# Shaping a minibinder against a GNAT family acetyltransferase

The target is a GNAT family N-acetyltransferase from Bacillota, and the sequence shown may be one domain of the protein.

Target sequence: MELKELCFSDMEMVKELFLSVFSQEPWNDDWSDEEQLDCYLGDLLGHPRALCFGLFDQEKLISLSLGYIRYWYEGTEYRIEEFCMSRDYQGQGHGASFLADIEKQLADRKIVHILLQTERNLLAYSFYKKCGFRALEEDVTMVKKVGHHGAC

The binder is a miniprotein of 63 residues.

Starting design: MEIELRSETDWGDRKVFFLLAQYPGEEPMRVPALLTGTEVILGSKEYQKDPRLFSEISKFVLQ

Computed backbone of the complex, before any changes:
Amino acid sequence: MELKELCFSDMEMVKELFLSVFSQEPWNDDWSDEEQLDCYLGDLLGHPRALCFGLFDQEKLISLSLGYIRYWYEGTEYRIEEFCMSRDYQGQGHGASFLADIEKQLADRKIVHILLQTERNLLAYSFYKKCGFRALEEDVTMVKKVGHHGAC
Amino acid sequence: MEIELRSETDWGDRKVFFLLAQYPGEEPMRVPALLTGTEVILGSKEYQKDPRLFSEISKFVLQ
Repeated sequence: MELKELCFSDMEMVKELFLSVFSQEPWNDDWSDEEQLDCYLGDLLGHPRALCFGLFDQEKLISLSLGYIRYWYEGTEYRIEEFCMSRDYQGQGHGASFLADIEKQLADRKIVHILLQTERNLLAYSFYKKCGFRALEEDVTMVKKVGHHGAC
Repeated sequence: MEIELRSETDWGDRKVFFLLAQYPGEEPMRVPALLTGTEVILGSKEYQKDPRLFSEISKFVLQ
């Protein structure tokens, strides 16, 4: 298994892995709008401050971390937007090893925090807690629908 | 070859394009492209290695 930094030319294989994981249980995300997905992943890989990692089994991409750097007052942060592992490689400790390898890369760049968003009722929450993440209990995500009024 | 721009995100020093490219009589190809300075990178290693496609896409995004 080898950690590599992903670049824009990896987008096709990133898309394949992303869909193979998130189109299935428990997420069942509907990415049938392929143009929306292309814009999403293309911007994540092409963003000026993008920082993306892949875990490779030889030539095969088996895990990804798509994120970016933020210059925050407490220190430079790595903000993960997407993190997933191939279903065939799950439950074998590879995710924890992948995060540990990413942390080494981040430490070399003087990045002091990793931030991500997850849901308390997903298995991923337990995984992140075991990897040393702490929930920010005072923070919430808030959403508002744009441009809609009640139908008459 | 026909090239259609489907979307563009412009951050000044980097631009991400999503293109549909079609040779006559062939199916359209979905081609992501990144422009950074004057360097062009395609979103597929297979496309990146195709010199004809790379040349056509580069002309389009650099004009």

The site on the target spans two helical stretches and a loop. One stretch carries the hydrophobic Phe8 and Met11 beside Ser9, Asp10, Glu12 and Lys15. The other presents the acidic Glu34, Glu35, Asp38 and Asp43 among the small Cys39, Gly42 and Gly46, and leads into the loop at His47 and Pro48.

All structures and binding effects here are computed rather than measured, and may be mistaken. Each mutant of the binder is made from, and compared with, the baseline, meaning the best design so far.

## The central strands and nearby loops

With p.Ala33Gly, in strand 3, the modelled interface stays about the same. Alanine only grazes the target's Phe8, as does glycine, so the methyl group appears to contribute little. The binder's Ile41 loses its packing on Phe8, and its Lys45 a backbone hydrogen bond to the target's Ser9, at no evident cost. The starting design remains the baseline.

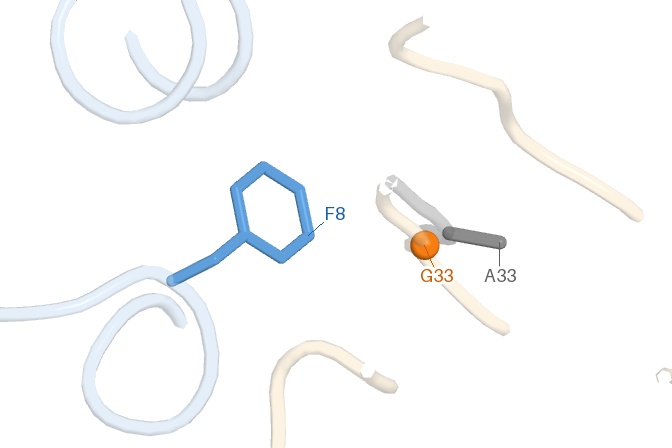
The p.Ala33Gly change beside target Phe8, with the old side chain in gray, the new one in orange and target residues in blue. Each close-up shows one of several predicted models, with close polar atoms joined by dashes; the description keeps to bonds found in a majority of the models.

The loop change p.Trp11Phe makes no appreciable difference to the modelled interface. Tryptophan lies against the target's Asp43, Gly46, His47 and Pro48. Phenylalanine keeps all but Gly46, while the binder's Arg14 gains contact with His47. The smaller ring seems sufficient, but the baseline keeps tryptophan.

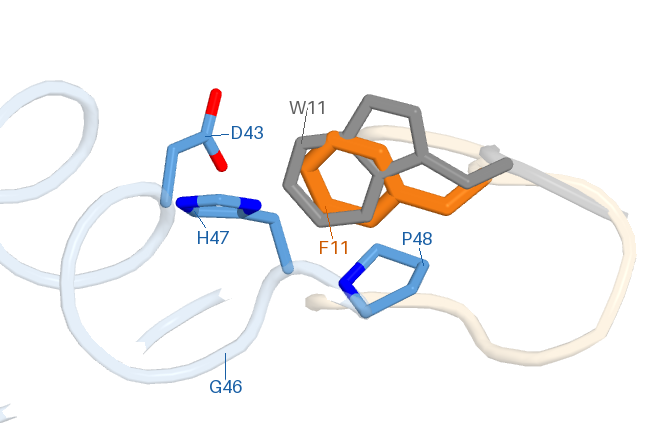
Binder p.Trp11Phe with target Asp43, Gly46, His47 and Pro48.

In the p.Val16Phe mutant, the modelled interface deteriorates. Valine, in strand 2, rests on the target's Phe8 and Gly46, whereas phenylalanine meets Phe8, Cys39 and Gly42. Although the binder's Arg14 and Leu34 gain packing, its Thr9 loses all contact with the target's Asp43, including a hydrogen bond. The ring may be too bulky to let its neighbours settle against the helix, and valine stays.

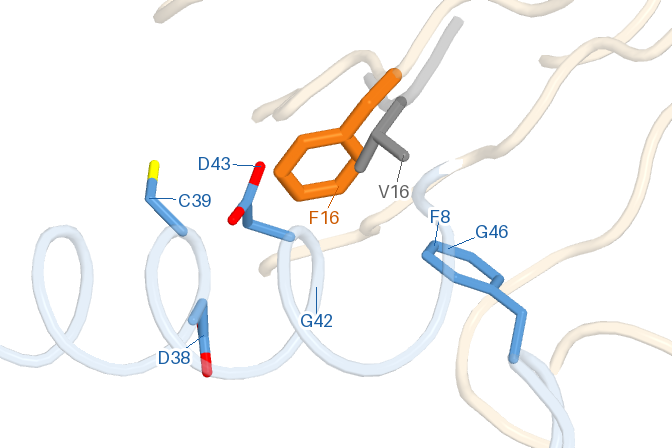
Binder p.Val16Phe with target Phe8, Asp38, Cys39, Gly42, Asp43 and Gly46.

The change p.Tyr23Phe leaves the modelled interface essentially unaltered. Neither ring makes a lasting target contact from this loop, so the hydroxyl has no partner there to lose. A hydrogen bond from the binder's Lys45 to the target's Ser9 disappears without apparent penalty. The change is not kept.

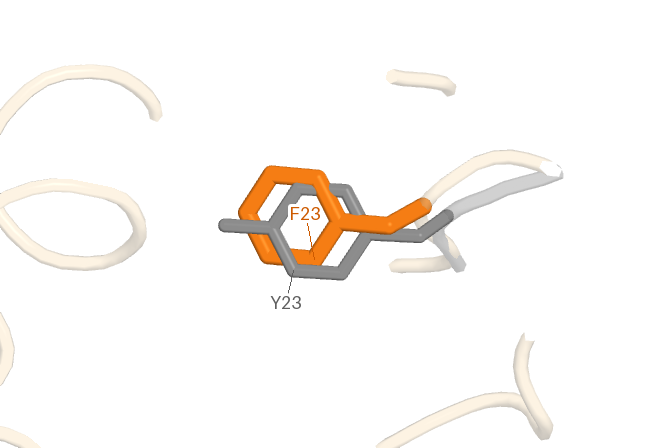
Binder p.Tyr23Phe, with no target residue near enough to draw.

For p.Ala33Val, the modelled interface is comparable to the baseline's. Valine, like alanine, merely brushes the target's Phe8. Neither shrinking nor modestly enlarging this side chain matters much, and alanine is retained.

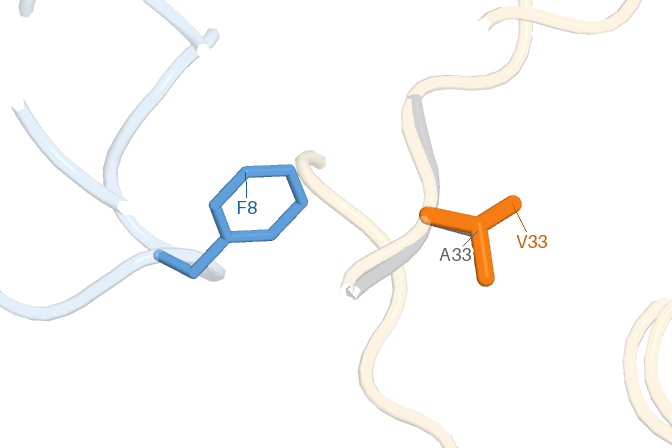
Binder p.Ala33Val beside target Phe8.

The modelled interface deteriorates with p.Arg14Gly. From its loop, arginine hydrogen-bonds to the backbone of the target's Gly46 and lies against Pro48, whereas glycine holds no steady contact. The binder's Asp13 picks up Pro48 and a salt bridge to the target's Arg49, and its Leu34 reaches Gly46, but these evidently do not compensate. Arginine stays.

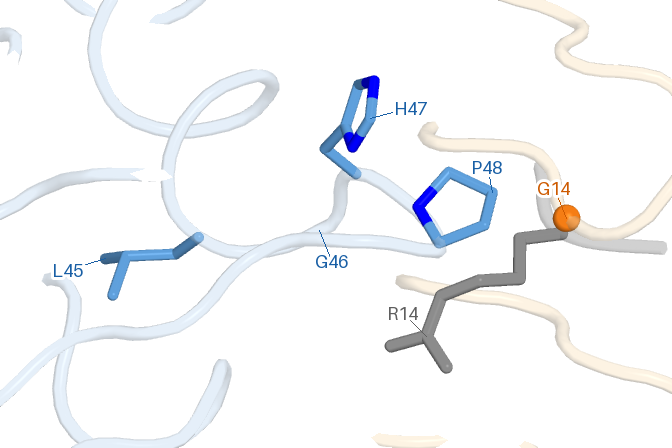
Binder p.Arg14Gly with target Leu45, Gly46, His47 and Pro48.

## Around the target's Phe8 and Ser9

On introducing p.Leu42Arg in strand 4, the modelled interface deteriorates sharply. Leucine has only marginal contact with the target's Phe8 and Ser9, yet the arginine mutant cannot be placed reliably on the target. The old contacts cannot explain so large an effect. Leucine may support the binder's own fold in a way that a charged side chain cannot, and it is retained.

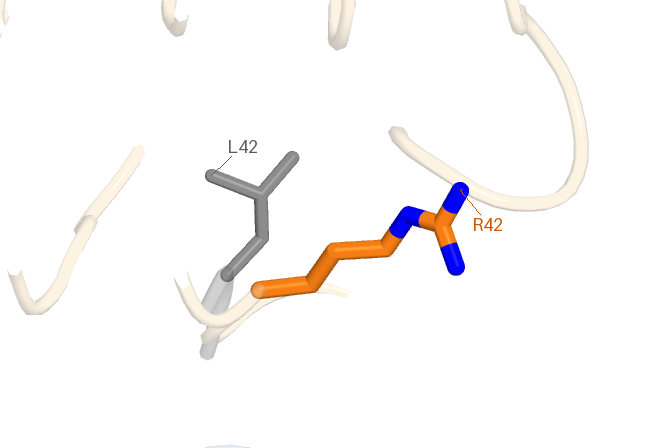
Binder p.Leu42Arg, with no target residue close enough to be shown.

With p.Pro32Lys, in strand 3, the modelled interface holds level. Lysine preserves proline's packing on the target's Phe8 and Met11, reaches Asp38, and forms salt bridges with Glu12 and Asp38. It also comes near the target's like-charged Lys15, while the binder's Arg30 moves away from that residue. Exposed salt bridges often yield little because their charges must give up water, which may apply here. The baseline keeps proline.

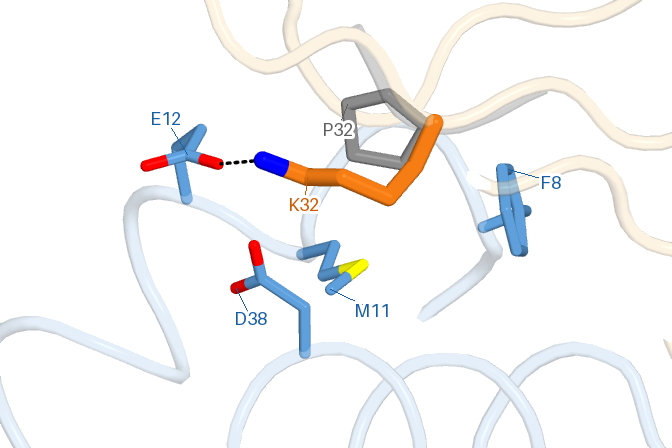
Binder p.Pro32Lys with target Phe8, Met11, Glu12 and Asp38.

The change p.Lys45Gly, in helix 1, causes the modelled interface to deteriorate. Lysine packs on the target's Ser9, hydrogen-bonds to it through both backbone and side chain, and pairs with Asp10. Glycine leaves only a glancing contact with Ser9. Because individual bonds to Ser9 were dispensable in earlier mutants, the cost probably comes from the salt bridge, the combined loss, or glycine's tendency to loosen a helix. Lysine remains.

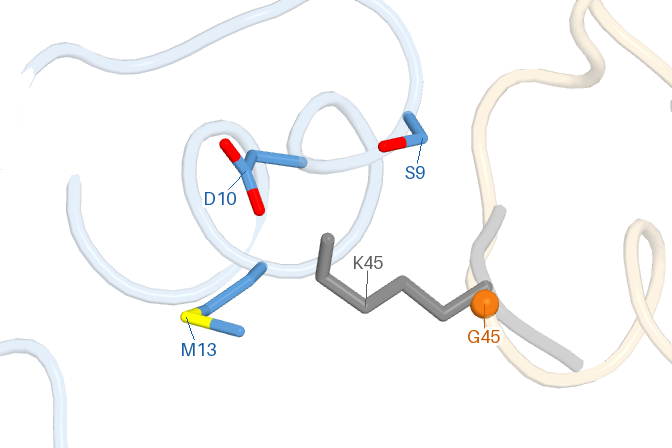
Binder p.Lys45Gly with target Ser9, Asp10 and Met13.

## The acidic face and the edges of the site

With p.Arg6Tyr, in strand 1, the modelled interface improves greatly. Arginine packs on the target's Glu35 and forms a salt bridge with it. Tyrosine keeps the packing and trades the bridge for a hydrogen bond to Asp38. The binder's Phe18 also gains contact with the target's Cys39, while its Val16 leaves Gly46. A rigid ring with a well-placed hydroxyl seems to suit this acidic patch better than a flexible positive charge. This mutant becomes the baseline.

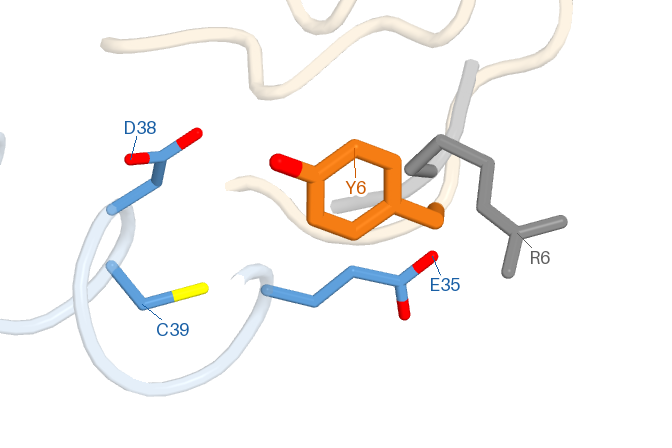
Binder p.Arg6Tyr with target Glu35, Asp38 and Cys39.

Made on this baseline, p.Trp11Phe leaves the modelled interface much as it is. The smaller ring again gives up the target's Gly46 and keeps Asp43, His47 and Pro48. The binder's Val16 regains Gly46 and its Ser44 hydrogen-bonds to the target's Glu12, with no net benefit. Tryptophan is kept.

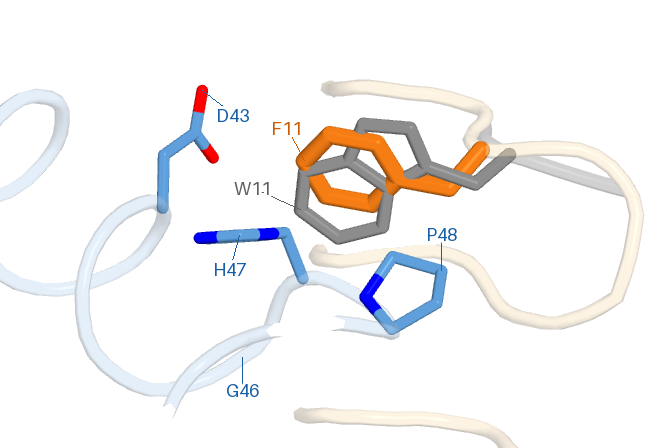
Binder p.Trp11Phe with target Asp43, Gly46, His47 and Pro48.

In the p.Leu42Lys mutant, the modelled interface deteriorates. Lysine, like leucine, scarcely meets the target's Phe8 and Ser9, but its neighbours shift. The binder's Gly43 loses its backbone hydrogen bond with the target's Glu12. The binder's Lys45 loses its backbone bond and packing with Ser9, and leans on Glu12 instead. Taken with the arginine mutant, this suggests that leucine holds the adjoining segment in position, and it stays.

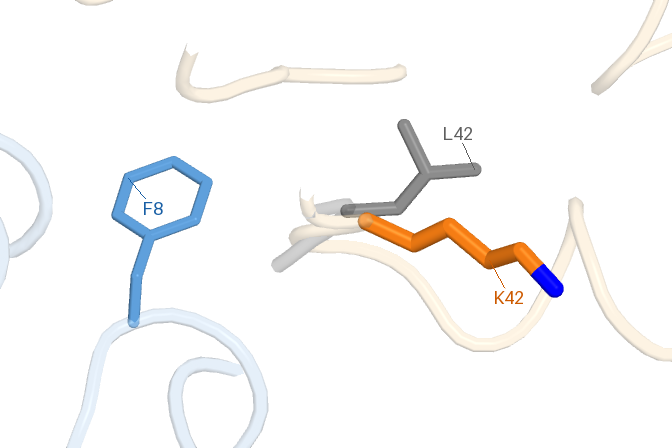
Binder p.Leu42Lys beside target Phe8.

The modelled interface improves with the loop change p.Gly43Ser. Glycine offers only a backbone hydrogen bond to the target's Glu12. Serine keeps it, adds a backbone bond to Met11, packs on both residues and makes a further hydrogen bond to Glu12. Elsewhere, the binder's Pro32 reaches the target's Asp38, and its Lys45 stops packing on Ser9. A small polar side chain plausibly steadies the loop while fitting close to the helix. Ser43 joins Tyr6 in the baseline.

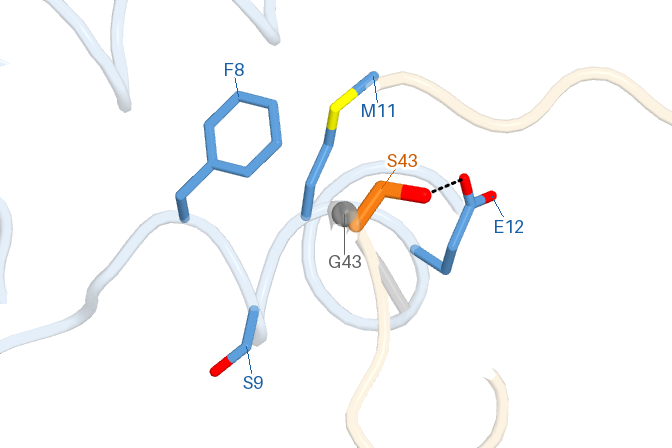
Binder p.Gly43Ser with target Phe8, Ser9, Met11 and Glu12.

When p.Trp11Phe is added to that design, the modelled interface shows no clear shift. Contact with the target's Gly46 is again lost, Asp43, His47 and Pro48 remain covered, and the binder's Arg14 gains His47. The two rings appear interchangeable, and the baseline is unchanged.

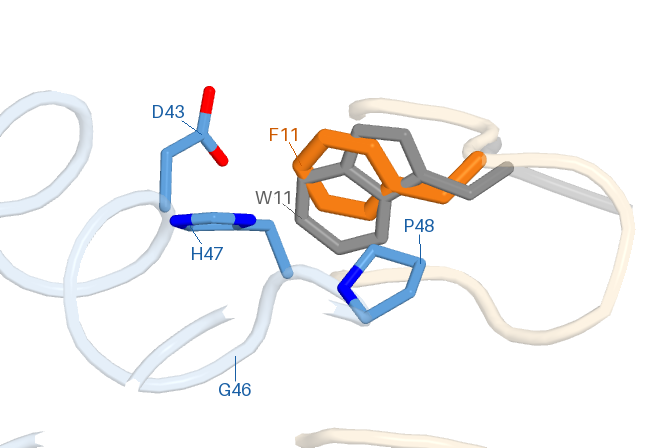
Binder p.Trp11Phe with target Asp43, Gly46, His47 and Pro48.

## Across the binding face

When p.Tyr6Arg, p.Pro32Ala and p.Tyr47Gln are combined, the modelled interface deteriorates. Arg6 restores the salt bridge to the target's Glu35 but forfeits the hydrogen bond to Asp38. Ala32 keeps the target's Phe8 and Met11 but falls short of Asp38. In helix 1, Gln47 loses tyrosine's packing on the target's Glu12. The binder's Ser43 touches Phe8 but loses its packing and extra hydrogen bond with Glu12. The earlier result at position 6 makes that reversal a likely contributor, although this mutant cannot separate the effects. None of the changes is kept.

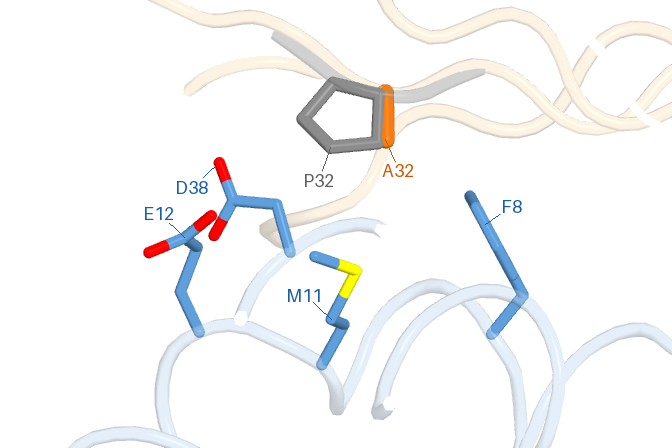
Binder p.Pro32Ala, one of the combined changes, with target Phe8, Met11, Glu12 and Asp38.

With p.Arg14Leu, the modelled interface deteriorates. Leucine preserves the packing on the target's Pro48, but its side chain cannot donate a hydrogen bond to the Gly46 backbone. Glycine lacks that bond too, suggesting that arginine's polar tip matters, perhaps by satisfying an exposed carbonyl at the end of the target helix. Arginine is retained.

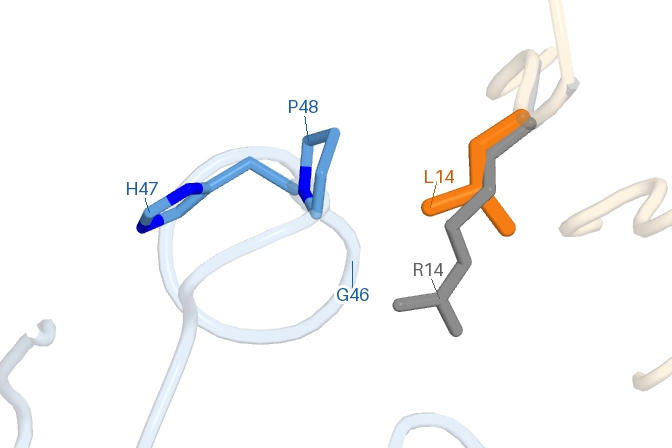
Binder p.Arg14Leu with target Gly46, His47 and Pro48.

When p.Trp11Phe, p.Phe18Tyr and p.Tyr47Trp are combined, the modelled interface improves. Phe11 again covers the target's Asp43, His47 and Pro48 without Gly46. In strand 2, Tyr18 keeps phenylalanine's packing on the target's Asp38, Cys39 and Gly42, and adds hydrogen bonds to the backbone of Cys39 and Asp43 and to the Asp43 side chain. Trp47 lies on the target's Glu12, as tyrosine did. The binder's Arg14, Ser43 and Lys45 gain packing, while its Leu34 leaves Gly46.

Since p.Trp11Phe alone is neutral, the gain probably involves the other changes. The new hydroxyl of Tyr18 is an attractive explanation, but neither it nor Trp47 is tested alone. All three changes are carried forward.

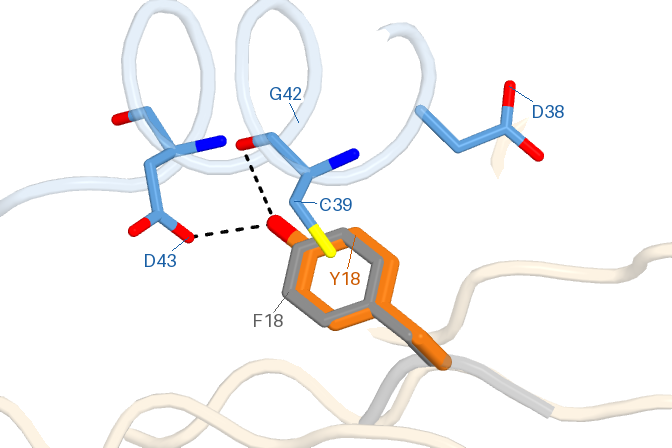
Binder p.Phe18Tyr, one of the combined changes, with target Asp38, Cys39, Gly42 and Asp43.

## What the target asks of a binder

This last mutant is the best design overall, carrying p.Arg6Tyr, p.Trp11Phe, p.Phe18Tyr, p.Gly43Ser and p.Tyr47Trp. Its modelled interface is greatly improved over the start and is predicted with confidence.

Final design: MEIELYSETDFGDRKVFYLLAQYPGEEPMRVPALLTGTEVILSSKEWQKDPRLFSEISKFVLQ

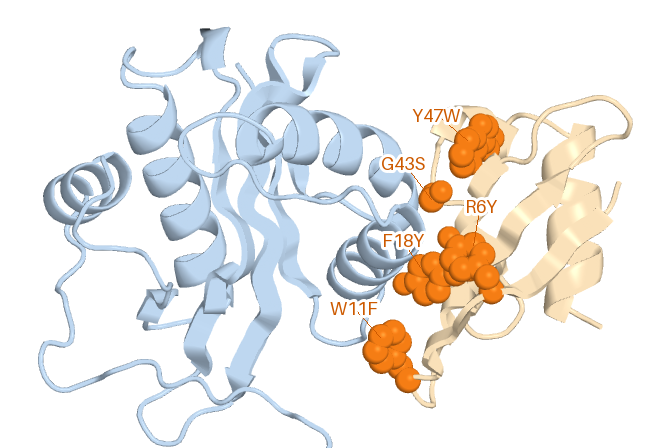
The final complex, with the target in pale blue, the binder in pale orange and side chains that differ from the start as orange spheres.

Along the target's acidic helix, the predictions favor rings that both pack and donate hydrogen bonds: tyrosine at binder position 6 for Glu35 and Asp38, and, less certainly, tyrosine at 18 for Cys39 and Asp43. The binder's Thr9 and Arg30 add polar contacts here, though neither is varied. Toward the target's His47 and Pro48, either phenylalanine or tryptophan serves at binder position 11, while position 14 does best with arginine, which reaches the Gly46 backbone.

Around the target's Phe8, the modelled interface rests on the binder's Val16, Pro32, Leu34 and Ile41. Beside them, the predictions favor serine at binder position 43 for the target's Met11 and Glu12, and lysine at 45 for Ser9 and Asp10. An aromatic residue at 47 covers Glu12, though its own contribution is unresolved. Binder positions 23 and 33 tolerate the modest changes tried.

The predictions argue against a bulky ring at binder position 16, glycine or leucine at 14, glycine at 45, and a positive charge in place of Leu42, despite that residue's scant target contact. Acidic as the site is, extra salt bridges do not by themselves improve predicted binding, and the clearest gains come from neutral side chains that fit closely and form hydrogen bonds.